The target is chloroplast 50S ribosomal protein L9 from Pentapetalae, possibly a single domain of it: MHSSFRHMLSMFTFLQVKEEAQQLALIFETVGAFKVKRKGGKGKQIFGSVTAQDLVDIIKAQLQREVDKRVVDLPEIRETGEYIAELKLHPEVTARVKLNVSAN

The starting binder is a nanobody: EVQLVESGGGLVQPGGSLRLSCAASGRTDSIVAMGWFRQAPGKGRELVASINTFILRTYYPDSVEGRFTISRDNAKRMVYLQMNSLRAEDTAVYYCAAYSVDERGSEPVYWGQGTQVTVSS

Co-folded model of the target and the binder:
């Protein structure tokens, strides 16, 4: 009983990892799209781009959540429009994060 | 299928600092969290720090919060425990642990062999 109880407690501590990922994914699914503004160029073009680090910074600023930028799968963003980023928060949990990129 | 090797333990005076390292090898892409546990003589093994490898979230019990910091390097195969303001009650064997998820959904925990930390005058 003694050693089995300690083993269970160790596993319980790590089991929260998946639940935290699921809760964060649900938050992303319930908040609307994140809005990002850039200087506009010709037509729908923007100056600069929107990167994985930009998304991580926005998430931290608006939701007070930190995510490793390396889990972010973001298409190349050179124009205004709507985009979907995928965040692998756990091997079994991938969140879809919506972005609205607009010109100033 | 994950191997963990700790290093950096030793003898240190109260108030001192020590940095533990843990190298992971094998199927490390299945690791979703890593942590440090310690076991003092006659006591149970307790968590002292953990880090999620996907979400940048750390956890510390009250006994070490503010004094210990878990971190990982750019290769994602090394995890560190920076221990500052060490006290005699921090004396223990420190173990690295890795929480994994395999393709069948099994969630094994792998352990290192431990490294001794002794804090004494």
């Amino acid at each position: 009983m003694h050693s089995s109880f300690r083993h269970m407690l160790s596993m319980f501590t790590f089991l929260q990892v998946k639940e935290e990922a699921q809760q964060l994914a649900l938050i992303f699914e319930t908040v609307g799209a994140f809005k990002v503004k850039r200087k506009g160029g010709k037509g729908k073009q923007i100056f600069g781009s929107v990167t994985a680090q930009d998304l991580v910074d926005i998430i931290k600023a608006q939701l007070q959540r930190e995510v490793d930028k390396r889990v972010v799968d973001l298409p190349e963003i050179r124009e205004t429009g709507e985009y979907i980023a995928e965040l692998k928060l756990h091997p079994e949990v991938t969140a879809r994060v919506k972005l609205n990129v607009s010109a100033n | 299928e994950v191997q963990l090797v700790e290093s950096g333990g030793g003898l240190v005076q109260p108030g001192g600092s020590l940095r533990l390292s843990c190298a992971a090898s094998g199927r490390t892409d299945s690791i979703v969290a890593m942590g440090w546990f310690r076991q003092a003589p006659g006591k149970g093994r307790e968590l002292v720090a953990s880090i999620n490898t996907f979400i940048l979230r750390t956890y510390y019990p009250d006994s070490v919060e503010g004094r210990f910091t878990i971190s990982r390097d750019n290769a994602k195969r090394m995890v560190y425990l920076q221990m500052n303001s060490l006290r005699a009650e921090d004396t223990a064997v420190y173990y690295c642990a890795a929480y994994s998820v395999d393709e069948r959904g099994s969630e094994p925990v792998y352990w290192g062999q431990g490294t001794q930390v002794t804090v004494s005058s």

Residues are numbered sequentially along each chain, not by an antibody scheme. The target site combines a helical stretch bearing Phe14, Val17, Ala21 and Leu24, a patch around Val71, Leu89 and Pro91, and an acidic loop from Glu66 to Asp68.

All structures and binding changes here are computational predictions, not observations. Each variant mutates the template, the best binder so far, and is compared with it.

## Variant 1

Problem: What does N52L/I55K/V109L do to the starting design?

Solution: It is expected to be a weaker binder, and the model cannot place it reliably. In the template, Ile55 packs against target Ala21, Leu24 and Leu89, Val109 meets target Phe14, and Asn52 grazes target Val17. Lysine may suit that hydrophobic patch poorly, though any of the mutations could be responsible.

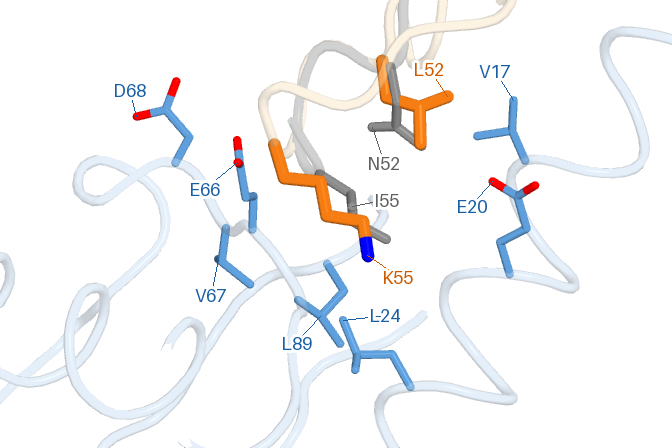
I55K and N52L overlaid on the template pose near target Val17, Leu24 and Leu89, with old side chains gray, new ones orange and target residues blue. Throughout, dashed lines are the polar contacts of just the one model drawn; some don't hold up in repeat predictions, and the text doesn't count them.

## Variant 2

Problem: How does V32S/G35L fare?

Solution: The pair underperforms in silico, with no dependable pose. Val32 in CDR1 rests on target Val17, His90 and Pro91, where serine offers less nonpolar surface. Leucine may also crowd the space between Gly35 and target Phe14.

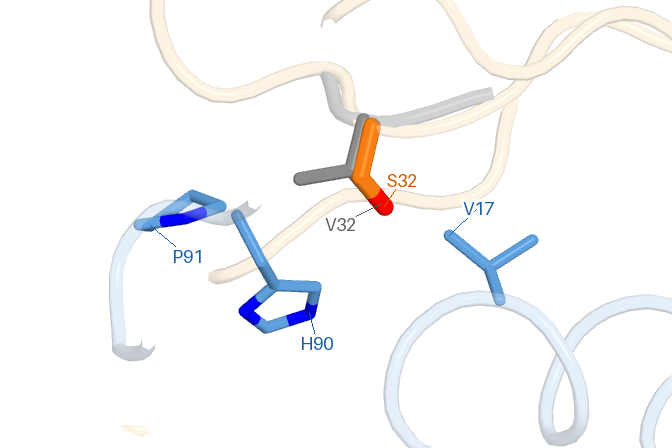
V32S on the template pose, beside target Val17, His90 and Pro91.

## Variant 3

Problem: What follows from G35S/R57A/Y99R?

Solution: This is computed to be unfavorable, and its placement is uncertain. It enlarges Gly35, trims the arginine that lies against target Glu20, and swaps the CDR3 ring covering target Phe14 and Val17 for a charge. These effects cannot be separated.

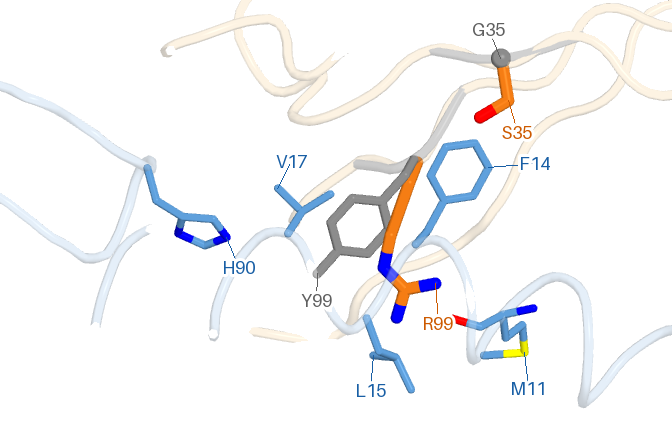
Y99R and G35S on the template pose, near target Phe14 and Val17.

## Variant 4

Problem: What is the effect of G35P/S50E?

Solution: The model predicts damage and settles on no reliable complex. Both original residues are small and just reach target Phe14. Proline could distort the binder's strand, while glutamate brings charge toward a nonpolar ring.

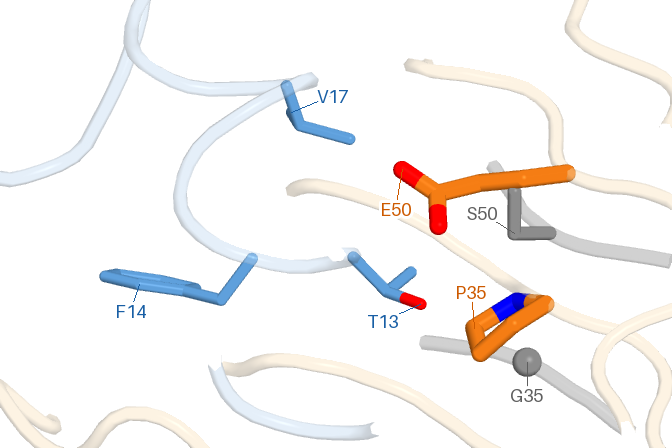
S50E and G35P near target Thr13, Phe14 and Val17.

## Variant 5

Problem: How does N52Y/F54Q compare?

Solution: A weaker binder is expected, with its pose unresolved. Phe54 in CDR2 packs against target Val71 and the stretch from Lys88 to Pro91. Glutamine may fill this space less well, or Tyr52 may be too bulky beside target Val17.

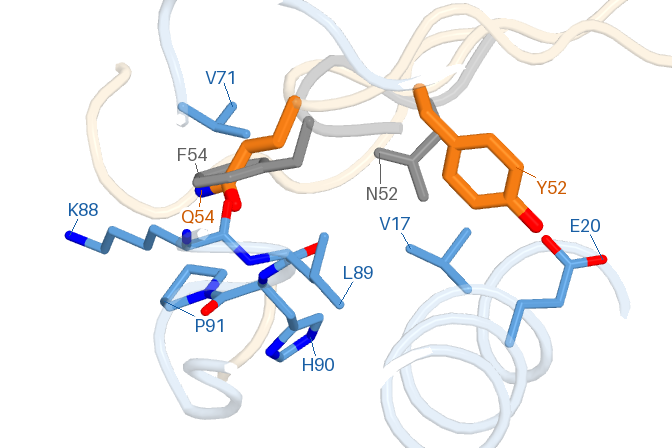
F54Q and N52Y on the template pose, near target Val17, Val71 and Leu89.

## Variant 6

Problem: What happens with I55D/L56W/E107P?

Solution: The combination is predicted to be damaging and yields no trustworthy pose. Aspartate puts charge where Ile55 meets the target's leucines. Tryptophan enlarges Leu56, which lies along the acidic loop and shares a backbone hydrogen bond with target Glu66. Glu107 makes only glancing contact, but proline could reshape CDR3.

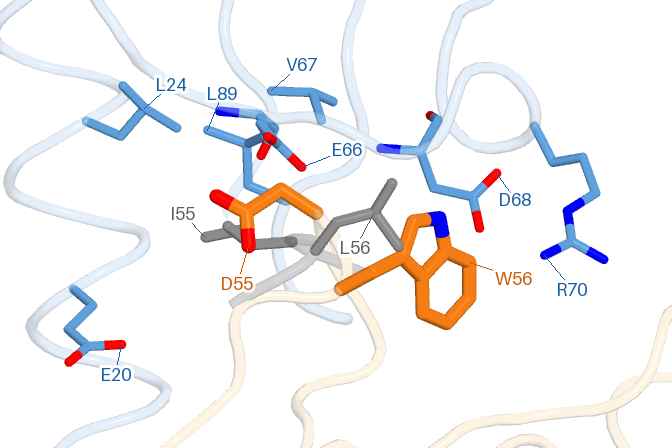
I55D and L56W on the template pose, near target Leu24, Glu66 and Asp68.

## Variant 7

Problem: Where does G35H/V109I rank?

Solution: It underperforms in silico, without a clear binding mode. Both positions border target Phe14. Valine to isoleucine is a modest change, so crowding by His35 is the likelier cause, though unproven.

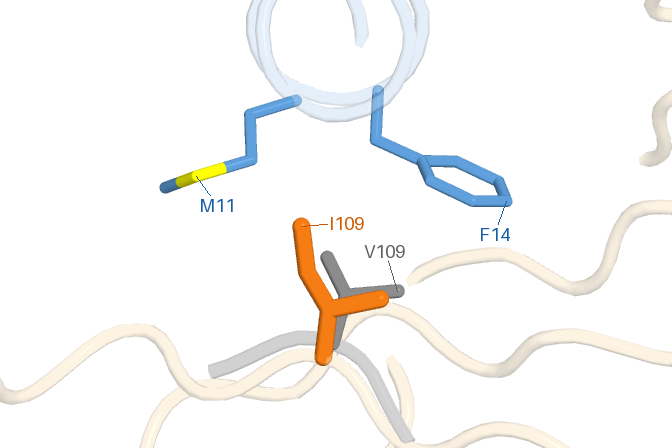
V109I on the template pose, beside target Met11 and Phe14.

## Variant 8

Problem: What does V32R do alone?

Solution: It is computed to be unfavorable, and docking is uncertain. The compact valine fits against target Val17, His90 and Pro91, a surface that probably has little room for a long, charged side chain.

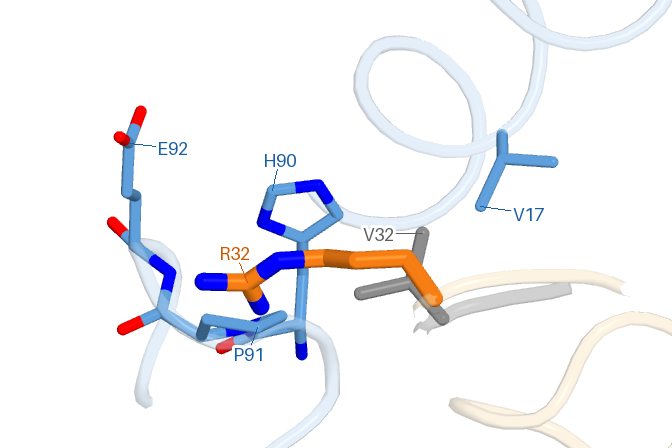
V32R on the template pose, near target Val17, His90, Pro91 and Glu92.

## Variant 9

Problem: And G35S by itself?

Solution: This is expected to be a weaker binder, again lacking a reliable pose. Gly35 hardly contacts target Phe14, yet even a small side chain is disfavored. Glycine may leave room for the ring or suit the binder's own fold.

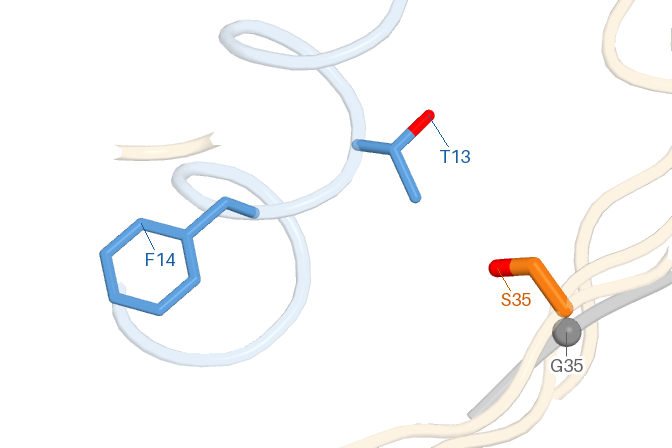
G35S beside target Thr13 and Phe14.

## Variant 10

Problem: How does V109K change the prediction?

Solution: It is predicted to be damaging, and no pose is convincing. Val109 in CDR3 packs against target Phe14, so lysine plausibly disturbs the nonpolar surroundings of that ring.

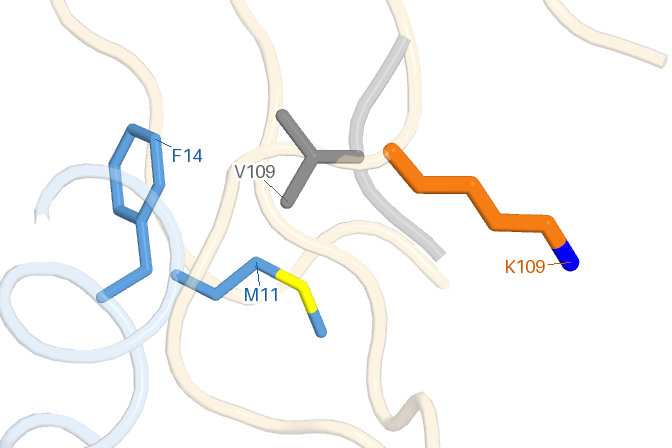
V109K on the template pose, beside target Met11 and Phe14.

## Variant 11

Problem: What comes of F54G/L56G/Y99R?

Solution: The variant underperforms in silico and cannot be placed with confidence. The glycines remove side chains that pack on target Leu89 and the acidic loop, and may loosen CDR2. Arg99 adds charge near target Phe14.

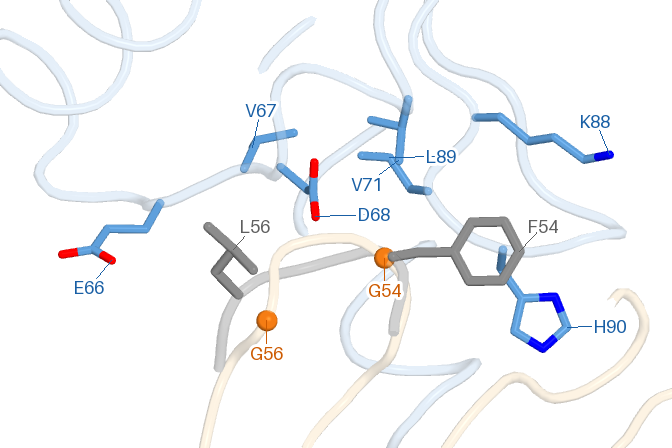
F54G and L56G on the template pose, near target Val67, Val71 and Leu89.

## Variant 12

Problem: How does F54H perform?

Solution: It is computed to be unfavorable, leaving the pose in doubt. Histidine is smaller and more polar than phenylalanine and may pack less well on target Val71 and Leu89. A ring alone appears insufficient here.

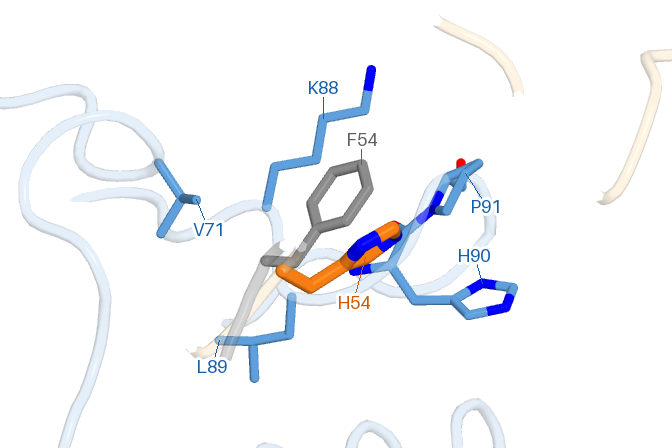
F54H on the template pose, near target Val71, Leu89 and Pro91.

## Variant 13

Problem: What is predicted for N52G/F54G/Y99R?

Solution: The binder is expected to be weaker, with no secure placement. It gives up Asn52 near target Val17, Phe54 on target Leu89 and Tyr99 on target Phe14. Arg99 appears only alongside other mutations, so its own effect is unknown.

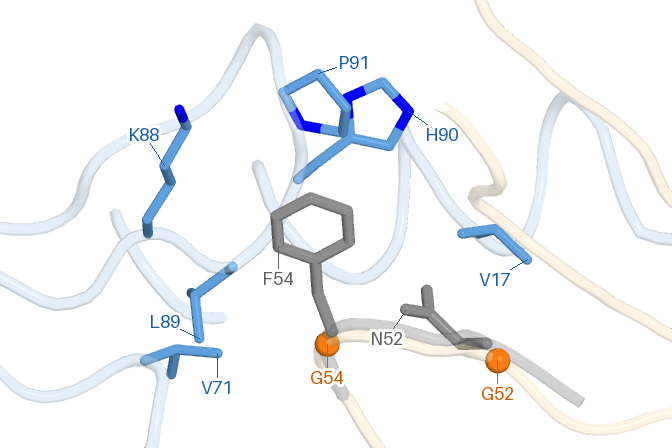
F54G and N52G near target Val17, Val71 and Leu89.

## Variant 14

Problem: What does F54Y/Y99H do?

Solution: It outperforms the template in silico by a wide margin and replaces it. Tyr54 keeps the same partners as phenylalanine. His99 stays on target Phe14 but meets Leu15 in place of Val17.

The framework also engages further: Phe37 packs on target Met11 and Arg45 forms a backbone hydrogen bond to target His7, although Lys43 nears the like-charged target Arg6. Leu56 loses its packing and hydrogen bond with target Glu66, and Val109 leaves target Phe14. The binder seems to settle differently along the helix, and neither mutation can be credited alone.

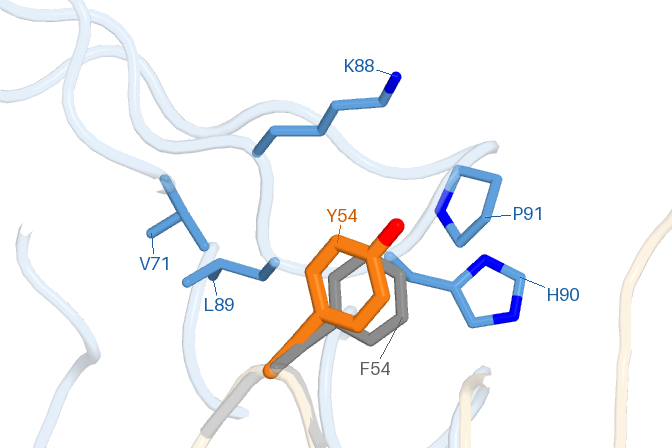
F54Y among target Val71, Lys88, Leu89, His90 and Pro91.

## Variant 15

Problem: How does G35R/I55V fare on this template?

Solution: It is predicted to be severely damaging, and the pose becomes unreliable. Valine shortens Ile55, now against target Glu20, Ala21 and Leu24. Arginine at 35, beside target Phe14, is the stronger suspect, since even serine is disfavored there.

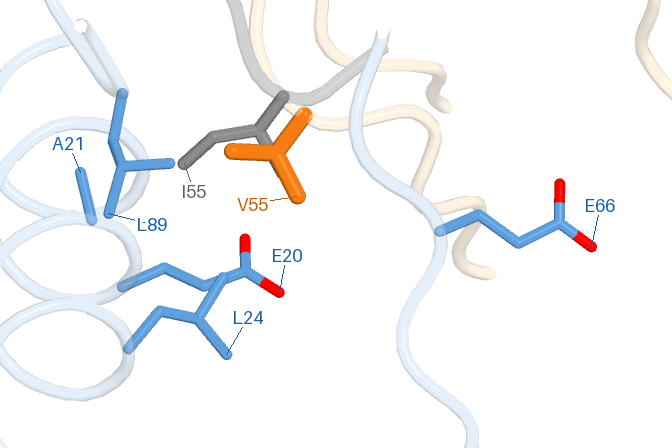
I55V near target Glu20, Ala21 and Leu24.

## Variant 16

Problem: What is the result of M34F/Y54K/V101T?

Solution: This is expected to be a stronger binder and becomes the template. Lys54 keeps target Val71 and Leu89, gives up Lys88, His90 and Pro91, and gains a backbone-to-backbone hydrogen bond with target Asp68. Its long hydrocarbon stem may stand in for the ring, and its charge could suit the acidic loop, though no salt bridge appears.

Phe34, like methionine, only grazes target Phe14, and Thr101 keeps valine's contact with target Pro91. Leu56 regains packing on target Glu66, while Asn52 loses its packing on target Val17. No mutation is isolated here.

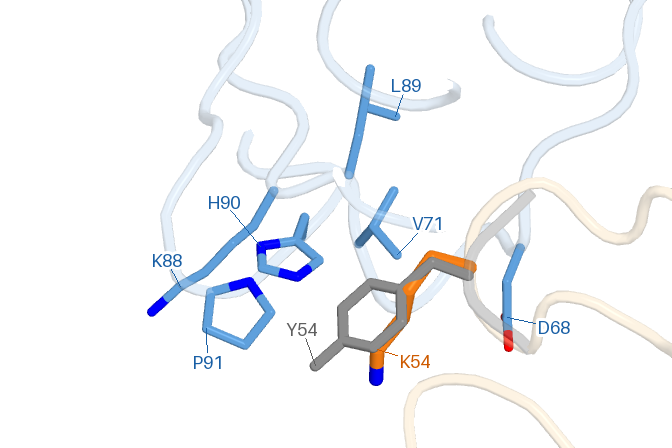
Y54K near target Asp68, Val71 and Leu89.

## Variant 17

Problem: What does L56G/E107S do?

Solution: It is computed to be highly unfavorable, with no credible pose. Serine removes a like-charge pairing between Glu107 and target Glu92, which might seem helpful. Glycine, however, strips Leu56's side chain from target Glu66, Val67 and Asp68, probably the larger effect.

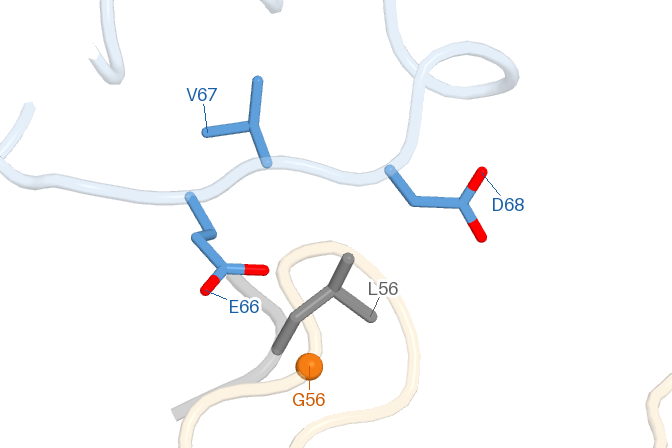
L56G on the template pose, beside target Glu66, Val67 and Asp68.

## Variant 18

Problem: How does the reversion T101V compare?

Solution: It is predicted to be advantageous and is carried forward. Both residues pack on target Pro91, so the contact list does not explain the gain. A methyl in place of a hydroxyl plausibly suits proline's nonpolar ring. This suggests that the gain in variant 16 comes from M34F, Y54K or both.

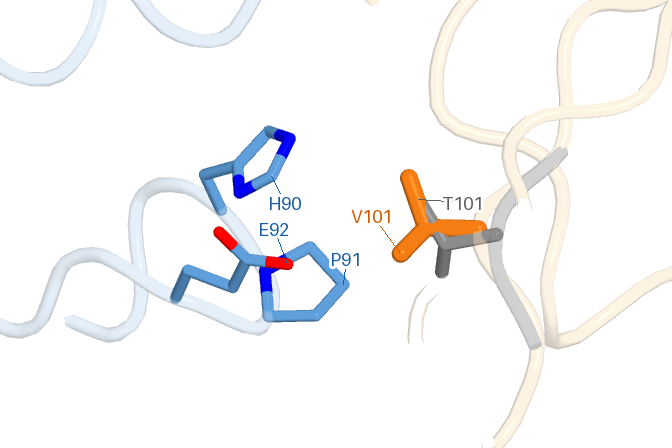
T101V beside target His90, Pro91 and Glu92.

## Variant 19

Problem: What does I55D do alone?

Solution: A much weaker binder is expected, and its placement is uncertain. Ile55 packs on target Glu20, Ala21 and Leu24. Aspartate probably sacrifices hydrophobic contact while bringing negative charge close to that glutamate.

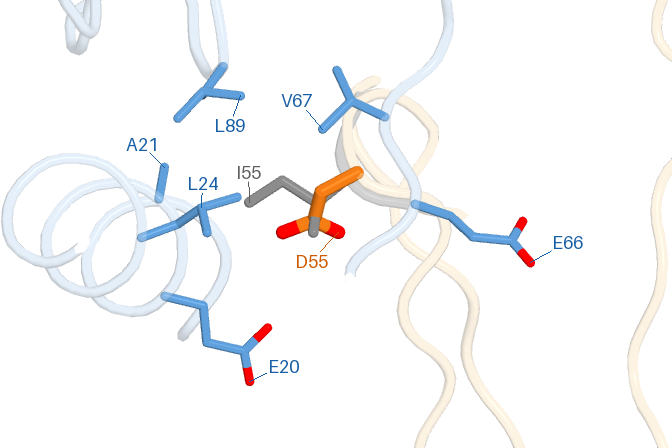
I55D near target Glu20, Ala21 and Leu24.

## What the target wants

The best design is variant 18, which carries M34F/F54K/Y99H relative to the start, has a confidently modelled interface and is predicted to bind far better: EVQLVESGGGLVQPGGSLRLSCAASGRTDSIVAFGWFRQAPGKGRELVASINTKILRTYYPDSVEGRFTISRDNAKRMVYLQMNSLRAEDTAVYYCAAHSVDERGSEPVYWGQGTQVTVSS

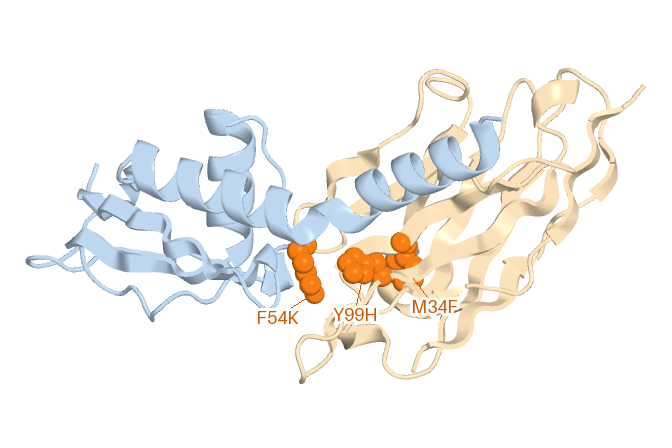
The final complex, with target pale blue, binder pale orange and side chains that differ from the start as orange spheres.

The predictions favor a largely nonpolar cradle for target Phe14, formed by binder Ala33, Phe37, Leu47, Ser50, Ala97, His99 and Val109, with glycine kept at 35. Framework hydrogen bonds to target Ser3, His7 and Ser10 extend the interface. Compact hydrophobic valines suit binder positions 32 and 101, against target Pro91.

In CDR2, the model favors Ile55 on target Ala21 and Leu24, and retains Leu56 on Val67 and Asp68 and Asn52 hydrogen-bonded to Glu20. Position 54 seems to need enough nonpolar reach to cover target Val71 and Leu89, which phenylalanine, tyrosine and lysine each supply.

Single mutations argue against Arg32, Ser35, His54, Asp55 and Lys109 in the binder, and mildly polar Thr101 trails valine. Glycine at 54 or 56 also looks unfavorable, though that evidence comes only from combined mutations.